Swapping residues in a nanobody against an ArsR family regulator

The target is a bacterial ArsR family transcriptional regulator.

Target sequence: MNDFSQQFHAISDEKRQQILAHLEEKPRCVNEIVDLFQLSQSAVSKHLSVLKNAGLVEGNRSGQNVIYSLNHETLRCCCREFFQKFQCCNKLFSGKRSETL

Starting nanobody, numbered sequentially: QVQLQESGGGLVMTGGSLRLSCAVSGRTLSLVLVAWFRQAPGKEREFVSGMIWATGNTYSADSVKDRFTISRDKTKNTVYLQMNSLKPEDTAVYYCAAATDVDIKRRFLAEAYKYWGQGTQVTVSS

The two are predicted to dock like this:
Amino acid sequence: MNDFSQQFHAISDEKRQQILAHLEEKPRCVNEIVDLFQLSQSAVSKHLSVLKNAGLVEGNRSGQNVIYSLNHETLRCCCREFFQKFQCCNKLFSGKRSETL
Amino acid sequence: QVQLQESGGGLVMTGGSLRLSCAVSGRTLSLVLVAWFRQAPGKEREFVSGMIWATGNTYSADSVKDRFTISRDKTKNTVYLQMNSLKPEDTAVYYCAAATDVDIKRRFLAEAYKYWGQGTQVTVSS
């Protein structure tokens, strides 16, 4: 993947950044996310749509609800593939970066 | 993890004002609620004023809503409690508290808040 514009657009919004952080903790349905933000269900669903279209979250039906989860691999790969093109940043993503500062 | 550090307490005369500060650090993207609680000698810890982190919307106990204002500076990750028209019954230890992974309907309950500061003393004298 060499075009990251959709992913960066998706993560540029503060509320979407917060949604991703909560989904990193555990998968959640729309109503659980609404309960965290005091936003309307339609606003939350719109944010999730943007994240899903960017591949950053996945929705899986469970009974009457869709359960959203963070796509950890998409998030990790987007950051690694883009930022490691820059010498100032590429050391942050290497497995060898566990070498102590 | 979220860490909280209060400051700004002290001695003030009846009718005076104080501003408390709470520096919030750690995994702040996971914050749901940040609130002030207080505990007077011999009493249970009680809710004072709080903020829903995602929206900045505030909520306050009826006893203080005309006198106390919660606010924040997002660039410093600092929450403030401006206390005006202080009365002797406002004398207490004031705690900053934060919650992650909680239903905002529980925002008035101390047990909904997982992270607590060490508290700052406010004393209002006659």

All structures and effects of sequence changes here are inferred from computer predictions, not measured.

Q: The first variant swaps I to W at position 104, in the binder's CDR3. The starting design has no reliable pose, so no contacts can be assigned. Is the predicted effect on affinity positive, negative, or null?

A: Null. The pose remains uncertain, and the starting design stays.

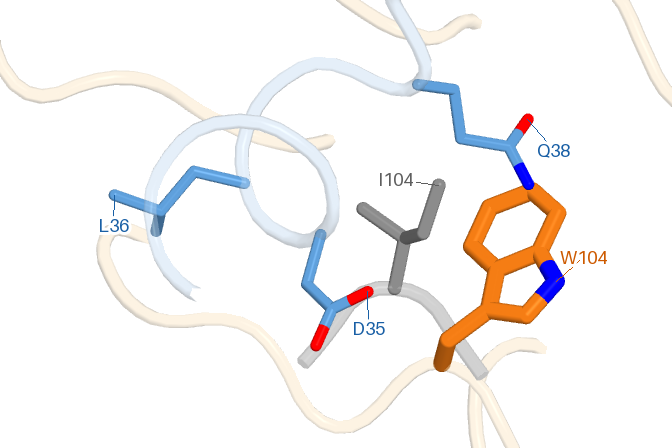
I to W at position 104 near target D35, L36 and Q38, with the old side chain gray, the new one orange and target residues blue. Here and below, any dashes link polar atoms that lie close in one sampled model; the discussion ignores those that don't recur across predictions.

Q: With L to I at position 29 (CDR1) and D to S at position 101 (CDR3), neither having known contacts, is the binder a weaker or stronger predicted partner?

A: Weaker, it appears. There is still no trustworthy pose to explain why, and both swaps are dropped.

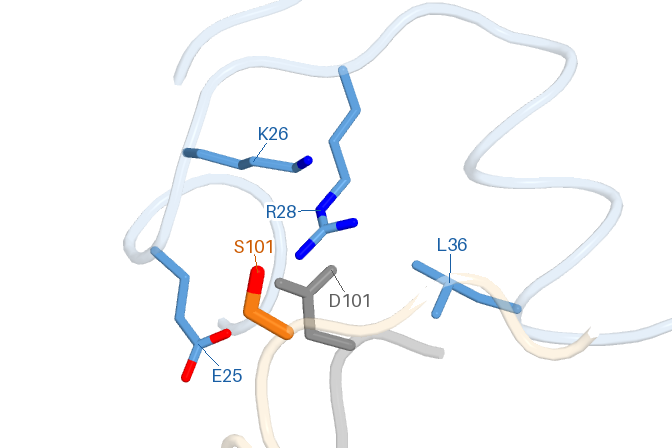
D to S at position 101, with target E25, K26, R28 and L36.

Q: Up, down, or flat: modelled binding after S to L at position 30 (CDR1) and I to V at position 52 (CDR2), again from the unplaced starting design?

A: Up, by a lot, and a pose emerges. L30 packs against target A21, H22 and E25, its backbone hydrogen-bonding to H22, while V52 rests on target Q38. Leucine plausibly covers this helix face better than small, polar serine, though the two swaps share the credit. This becomes the best design so far.

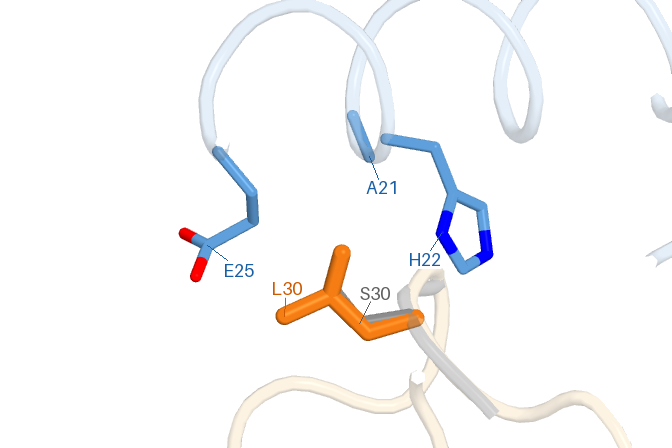
S to L at position 30, with target A21, H22 and E25.

Q: Binder L31 (CDR1) grazes target H22. I104 packs against target L36 and Q38 and shares a backbone hydrogen bond with D35. Do L to V at position 31 and I to W at position 104 weaken or strengthen the predicted grip?

A: They strengthen it, and both are kept. The backbones of binder V31 and L29 gain hydrogen bonds to target Q18, and binder V32 meets target F37. W104 retains contact with D35 and Q38. Binder T55 and N57 lose hydrogen bonds to Q38, a cost that better seating of CDR1 may outweigh.

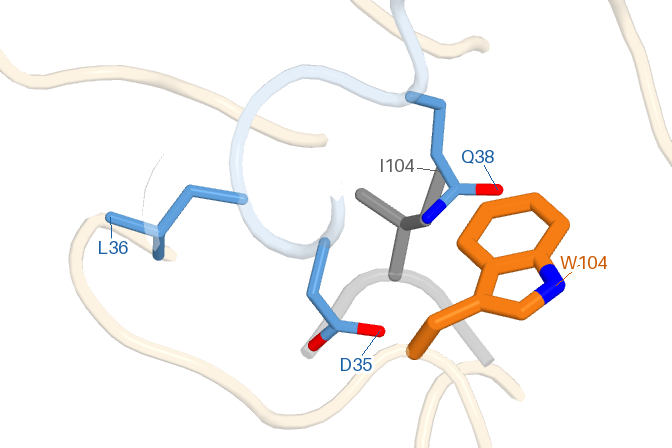
I to W at position 104, with target D35, L36 and Q38.

Q: Binder L30 lies on target A21, H22 and E25, and W53 (CDR2) brushes target E14 and Q18. What is the expected affinity change for L to R at position 30 with W to K at position 53?

A: A decrease, so neither stays. R30 forms a salt bridge with target E24 but no longer packs against E25, which also loses its bridge to binder R27. K53 remains peripheral. The new charge pair may be a poor trade for nonpolar packing.

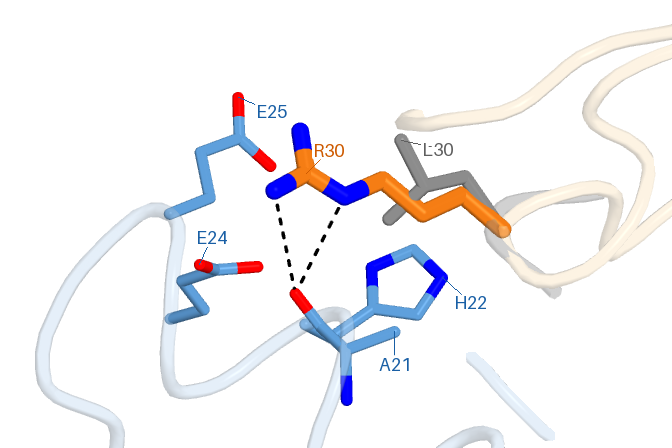
L to R at position 30, with target A21, H22, E24 and E25.

Q: Binder T100 (CDR3) only skims target H22 and L36. Is the computed effect of T to D at position 100 positive, negative, or null?

A: Null. D100 gains a backbone hydrogen bond to H22 without evident benefit, and threonine stays.

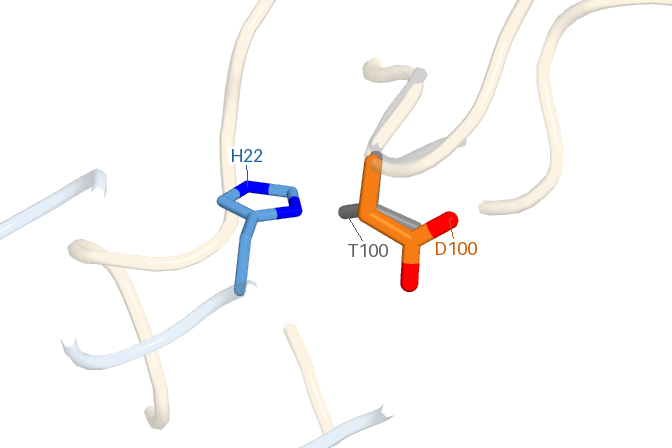
T to D at position 100, with target H22.

Q: Binder L29 packs against target Q17 and A21, with its backbone bonded to Q18, and D101 pairs with target R28. Do L to Y at position 29 and D to E at position 101 make a weaker or stronger predicted partner?

A: Much weaker, and both are discarded. E101 keeps the salt bridge. Y29 hydrogen-bonds to Q17 but leaves A21, and binder W104 loses its bond to target D35. The ring may fit poorly where leucine sat, although either swap could be responsible.

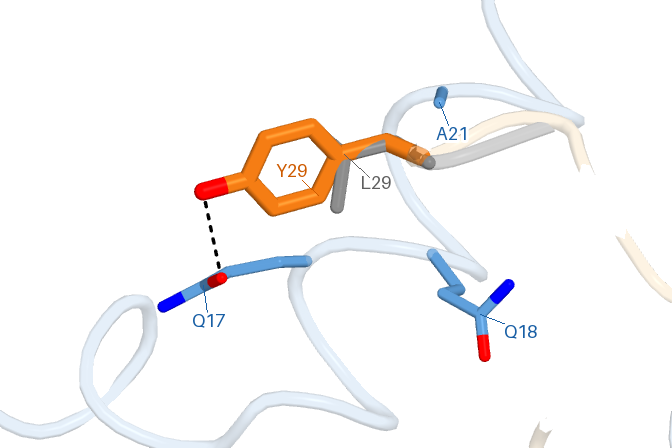
L to Y at position 29, with target Q17, Q18 and A21.

Q: Binder T55 (CDR2) lightly touches target F37, Q38 and L39. Up, down, or flat: predicted binding after T to V at position 55?

A: Down, so threonine stays. V55 packs against L39, which looks favorable, so the contacts do not explain the loss.

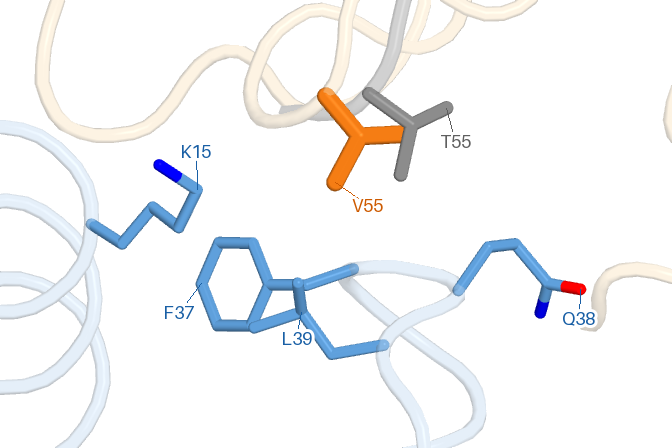
T to V at position 55, with target K15, F37, Q38 and L39.

Q: Binder V32 (CDR1) sits against target L36 and F37, while W53 grazes target E14 and Q18. Do V to F at position 32 and W to Y at position 53 weaken or strengthen the modelled grip?

A: They weaken it greatly and are dropped. F32 lies on target D35 and L36 instead, and Y53 just reaches Q18. Both CDR1 backbone bonds to Q18 vanish, as does the bridge from binder D101 to target R28. The bulkier residue at 32 may push the loop out of place.

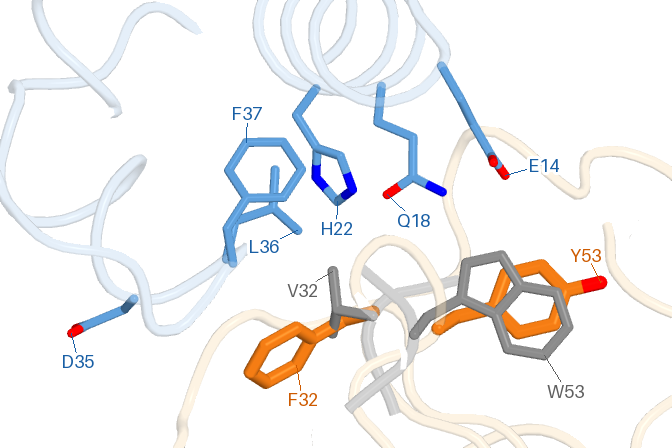
V to F at position 32 and W to Y at position 53, with target E14, Q18, H22, D35, L36 and F37.

Q: Binder L30 covers target A21, H22 and E25, and D103 (CDR3) sits near the like-charged target D35. What affinity change is expected from L to F at position 30 with D to H at position 103?

A: A decrease, and neither is kept. F30 makes the same contacts and H103 removes the charge repulsion, while binder R27 loses its bridge to target E24. These changes offer no clear explanation.

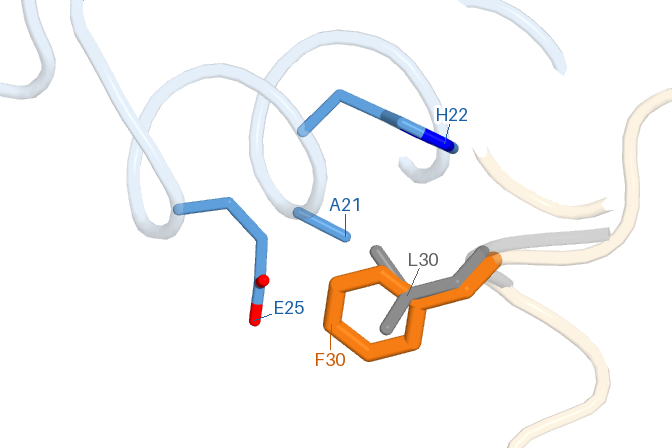
L to F at position 30, with target A21, H22 and E25.

Q: Binder T100 is still at the fringe of target H22 and L36. Is the predicted effect of T to H at position 100 positive, negative, or null?

A: Negative, so threonine remains. H100 touches the same residues just as lightly. Since aspartate was tolerated, the ring's size may matter, but the contacts show no cause.

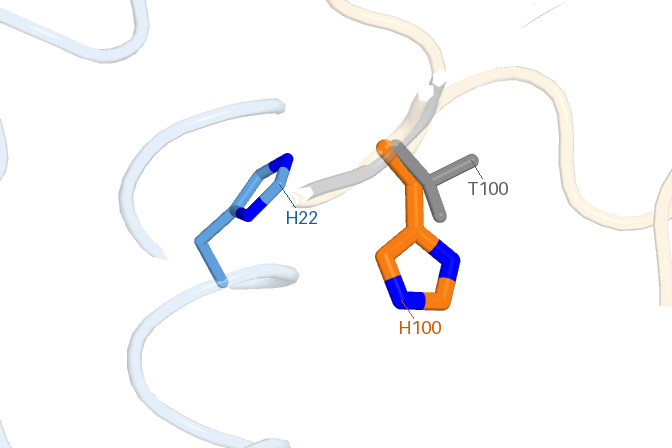
T to H at position 100, with target H22.

Q: Binder R27 (CDR1) forms salt bridges with target E24 and E25. Does R to K at position 27 give a weaker or stronger predicted partner?

A: Apparently neither, and arginine stays. K27 makes no lasting target contact, which suggests that these bridges contribute little.

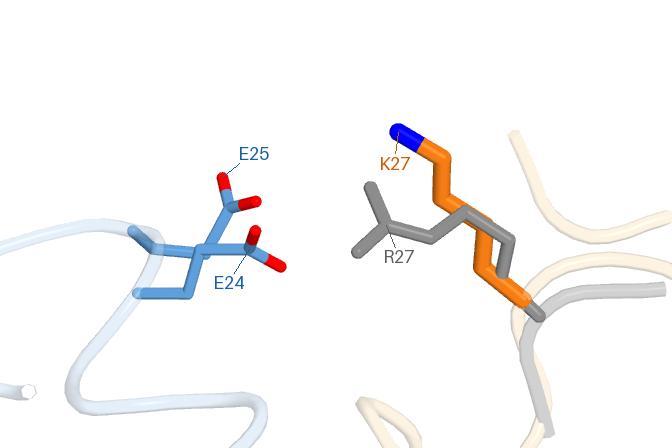
R to K at position 27, with target E24 and E25.

Q: Binder R27 pairs with target E24 and E25, and L29 lies on target Q17 and A21. Up, down, or flat: computed binding after R to N at position 27 and L to Y at position 29?

A: Sharply down, and both are rejected. N27 loses the bridges, and Y29 again leaves A21. Lysine lost those bridges harmlessly, and both variants with Y29 fall steeply, so tyrosine is the likelier cause.

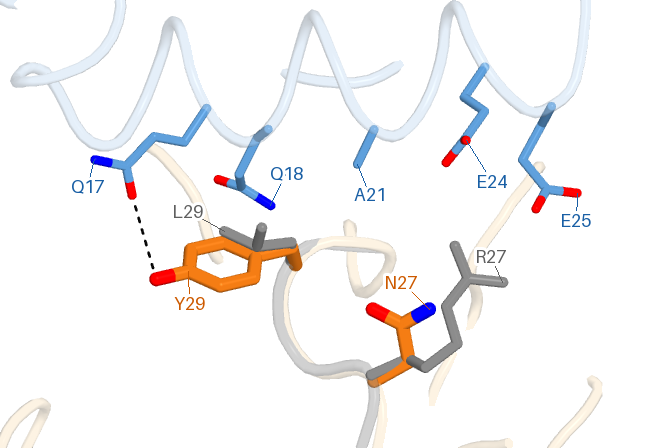
R to N at position 27 and L to Y at position 29, with target Q17, Q18, A21, E24 and E25.

Q: Binder L33 (CDR1) has no steady contact with the target. Does A in its place, the swap L to A at position 33, weaken or strengthen the predicted grip?

A: It strengthens it, giving a new best design so far. A33 makes no contact either, but binder A54 now packs against target L39, and W104 hydrogen-bonds to the backbone of target D35 and L36, replacing its earlier bond. Binder D103 no longer crowds D35, and the bridge from D101 to target R28 is lost. Removing bulk probably lets the neighboring loops settle differently.

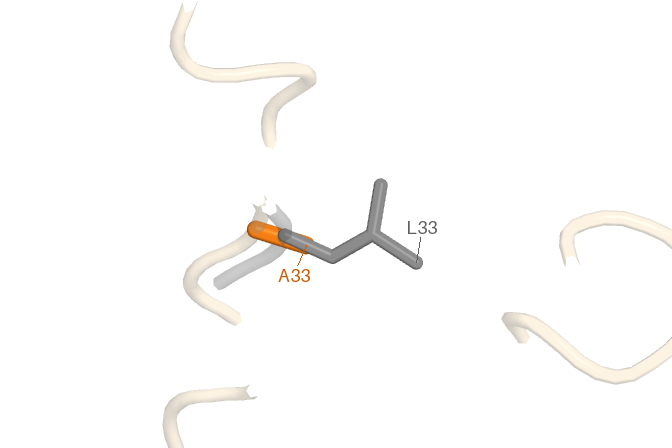
L to A at position 33, with no target residue close enough to draw.

Q: Binder V31 bonds through its backbone to target Q18, and V52 rests on target Q38. What is the expected affinity change for V to Y at position 31 with V to D at position 52?

A: A large decrease, with no reliable pose left, so both valines stay. A bulky ring or a charge at a packing site could each be disruptive, and this variant cannot separate them.

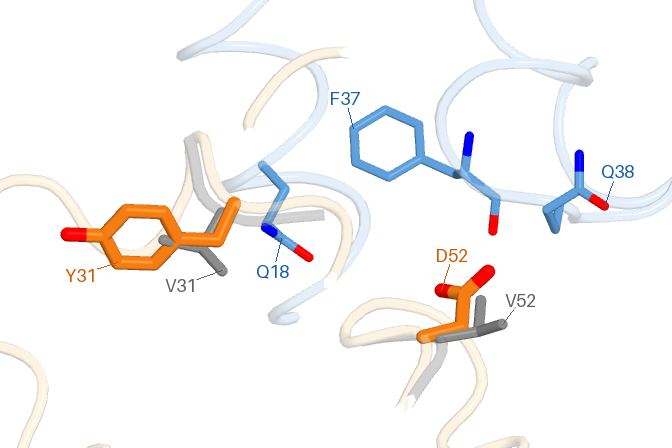
V to Y at position 31 and V to D at position 52, laid onto the earlier design's pose, with target Q18, F37 and Q38.

Q: Binder L29 contacts target Q17, Q18 and A21, and W53 skims target E14 and Q18. Is the modelled effect of L to N at position 29 with W to Q at position 53 positive, negative, or null?

A: Strongly negative, and neither is kept. N29 retains only Q17, and Q53 grazes Q18. Both CDR1 backbone bonds to Q18 disappear, along with the salt bridge from binder framework R72 to target E14. Leucine's packing may hold the loop in place, though losing tryptophan could also matter.

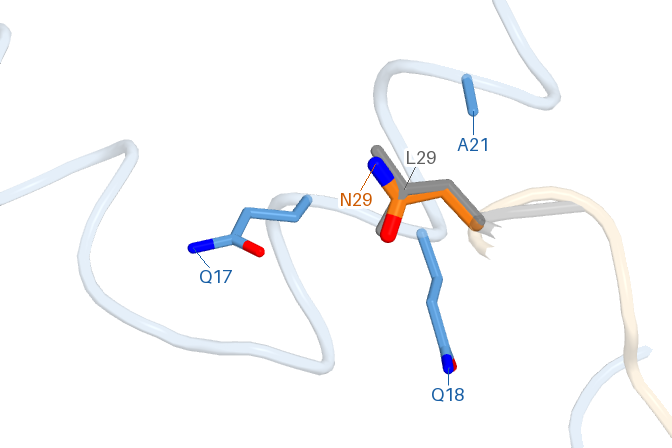
L to N at position 29, with target Q17, Q18 and A21.

Q: Binder W104 hydrogen-bonds to the backbone of target D35 and L36 and packs against Q38. Does W to I at position 104 make a weaker or stronger predicted partner?

A: Far weaker, so tryptophan stays. I104 still meets Q38 but has no ring NH to donate a hydrogen bond. Tryptophan did nothing for the starting design, so its value seems to depend on the other loops being seated.

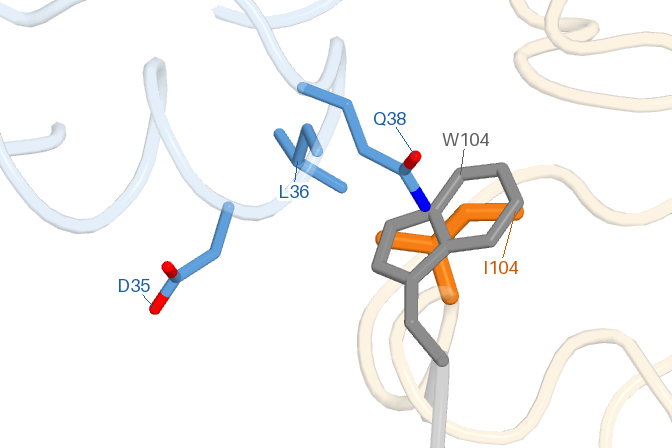
W to I at position 104, with target D35, L36 and Q38.

The best design overall carries L30, V31, A33, V52 and W104. It has a confident modelled interface and is predicted to bind far better than the start.

Final sequence: QVQLQESGGGLVMTGGSLRLSCAVSGRTLLVVAVAWFRQAPGKEREFVSGMVWATGNTYSADSVKDRFTISRDKTKNTVYLQMNSLKPEDTAVYYCAAATDVDWKRRFLAEAYKYWGQGTQVTVSS

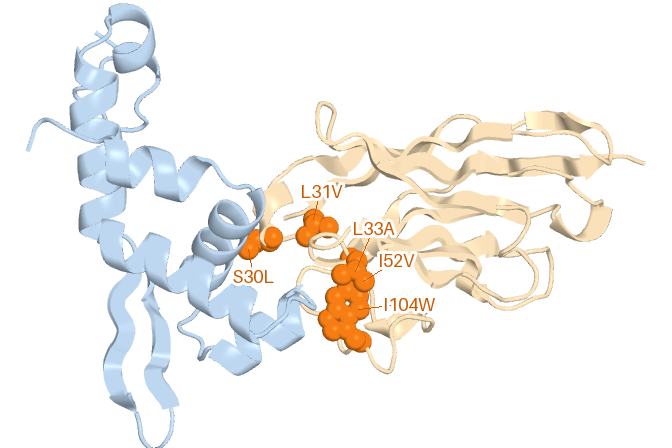
The final complex, with the target pale blue, the binder pale orange and the changed side chains as orange spheres.

Against this target, the predictions favor a CDR1 that lies along the helix bearing Q17, Q18, A21 and H22, with leucines at binder positions 29 and 30 and backbone hydrogen bonds to target Q18 and H22. Around target D35 to L39, they favor compact nonpolar residues at binder positions 32, 52 and 54, and tryptophan at 104 to bond with the backbone. Valine suits binder position 31, and alanine at 33 helps indirectly.

They disfavor histidine at binder position 100, valine at 55 and isoleucine at 104. Variants with aromatic rings at 29 through 32, aspartate at 52 or a replacement for W53 also fare worse, though those swaps were only tried in pairs. Salt bridges to target E24, E25 and R28 appear to matter less than a close fit.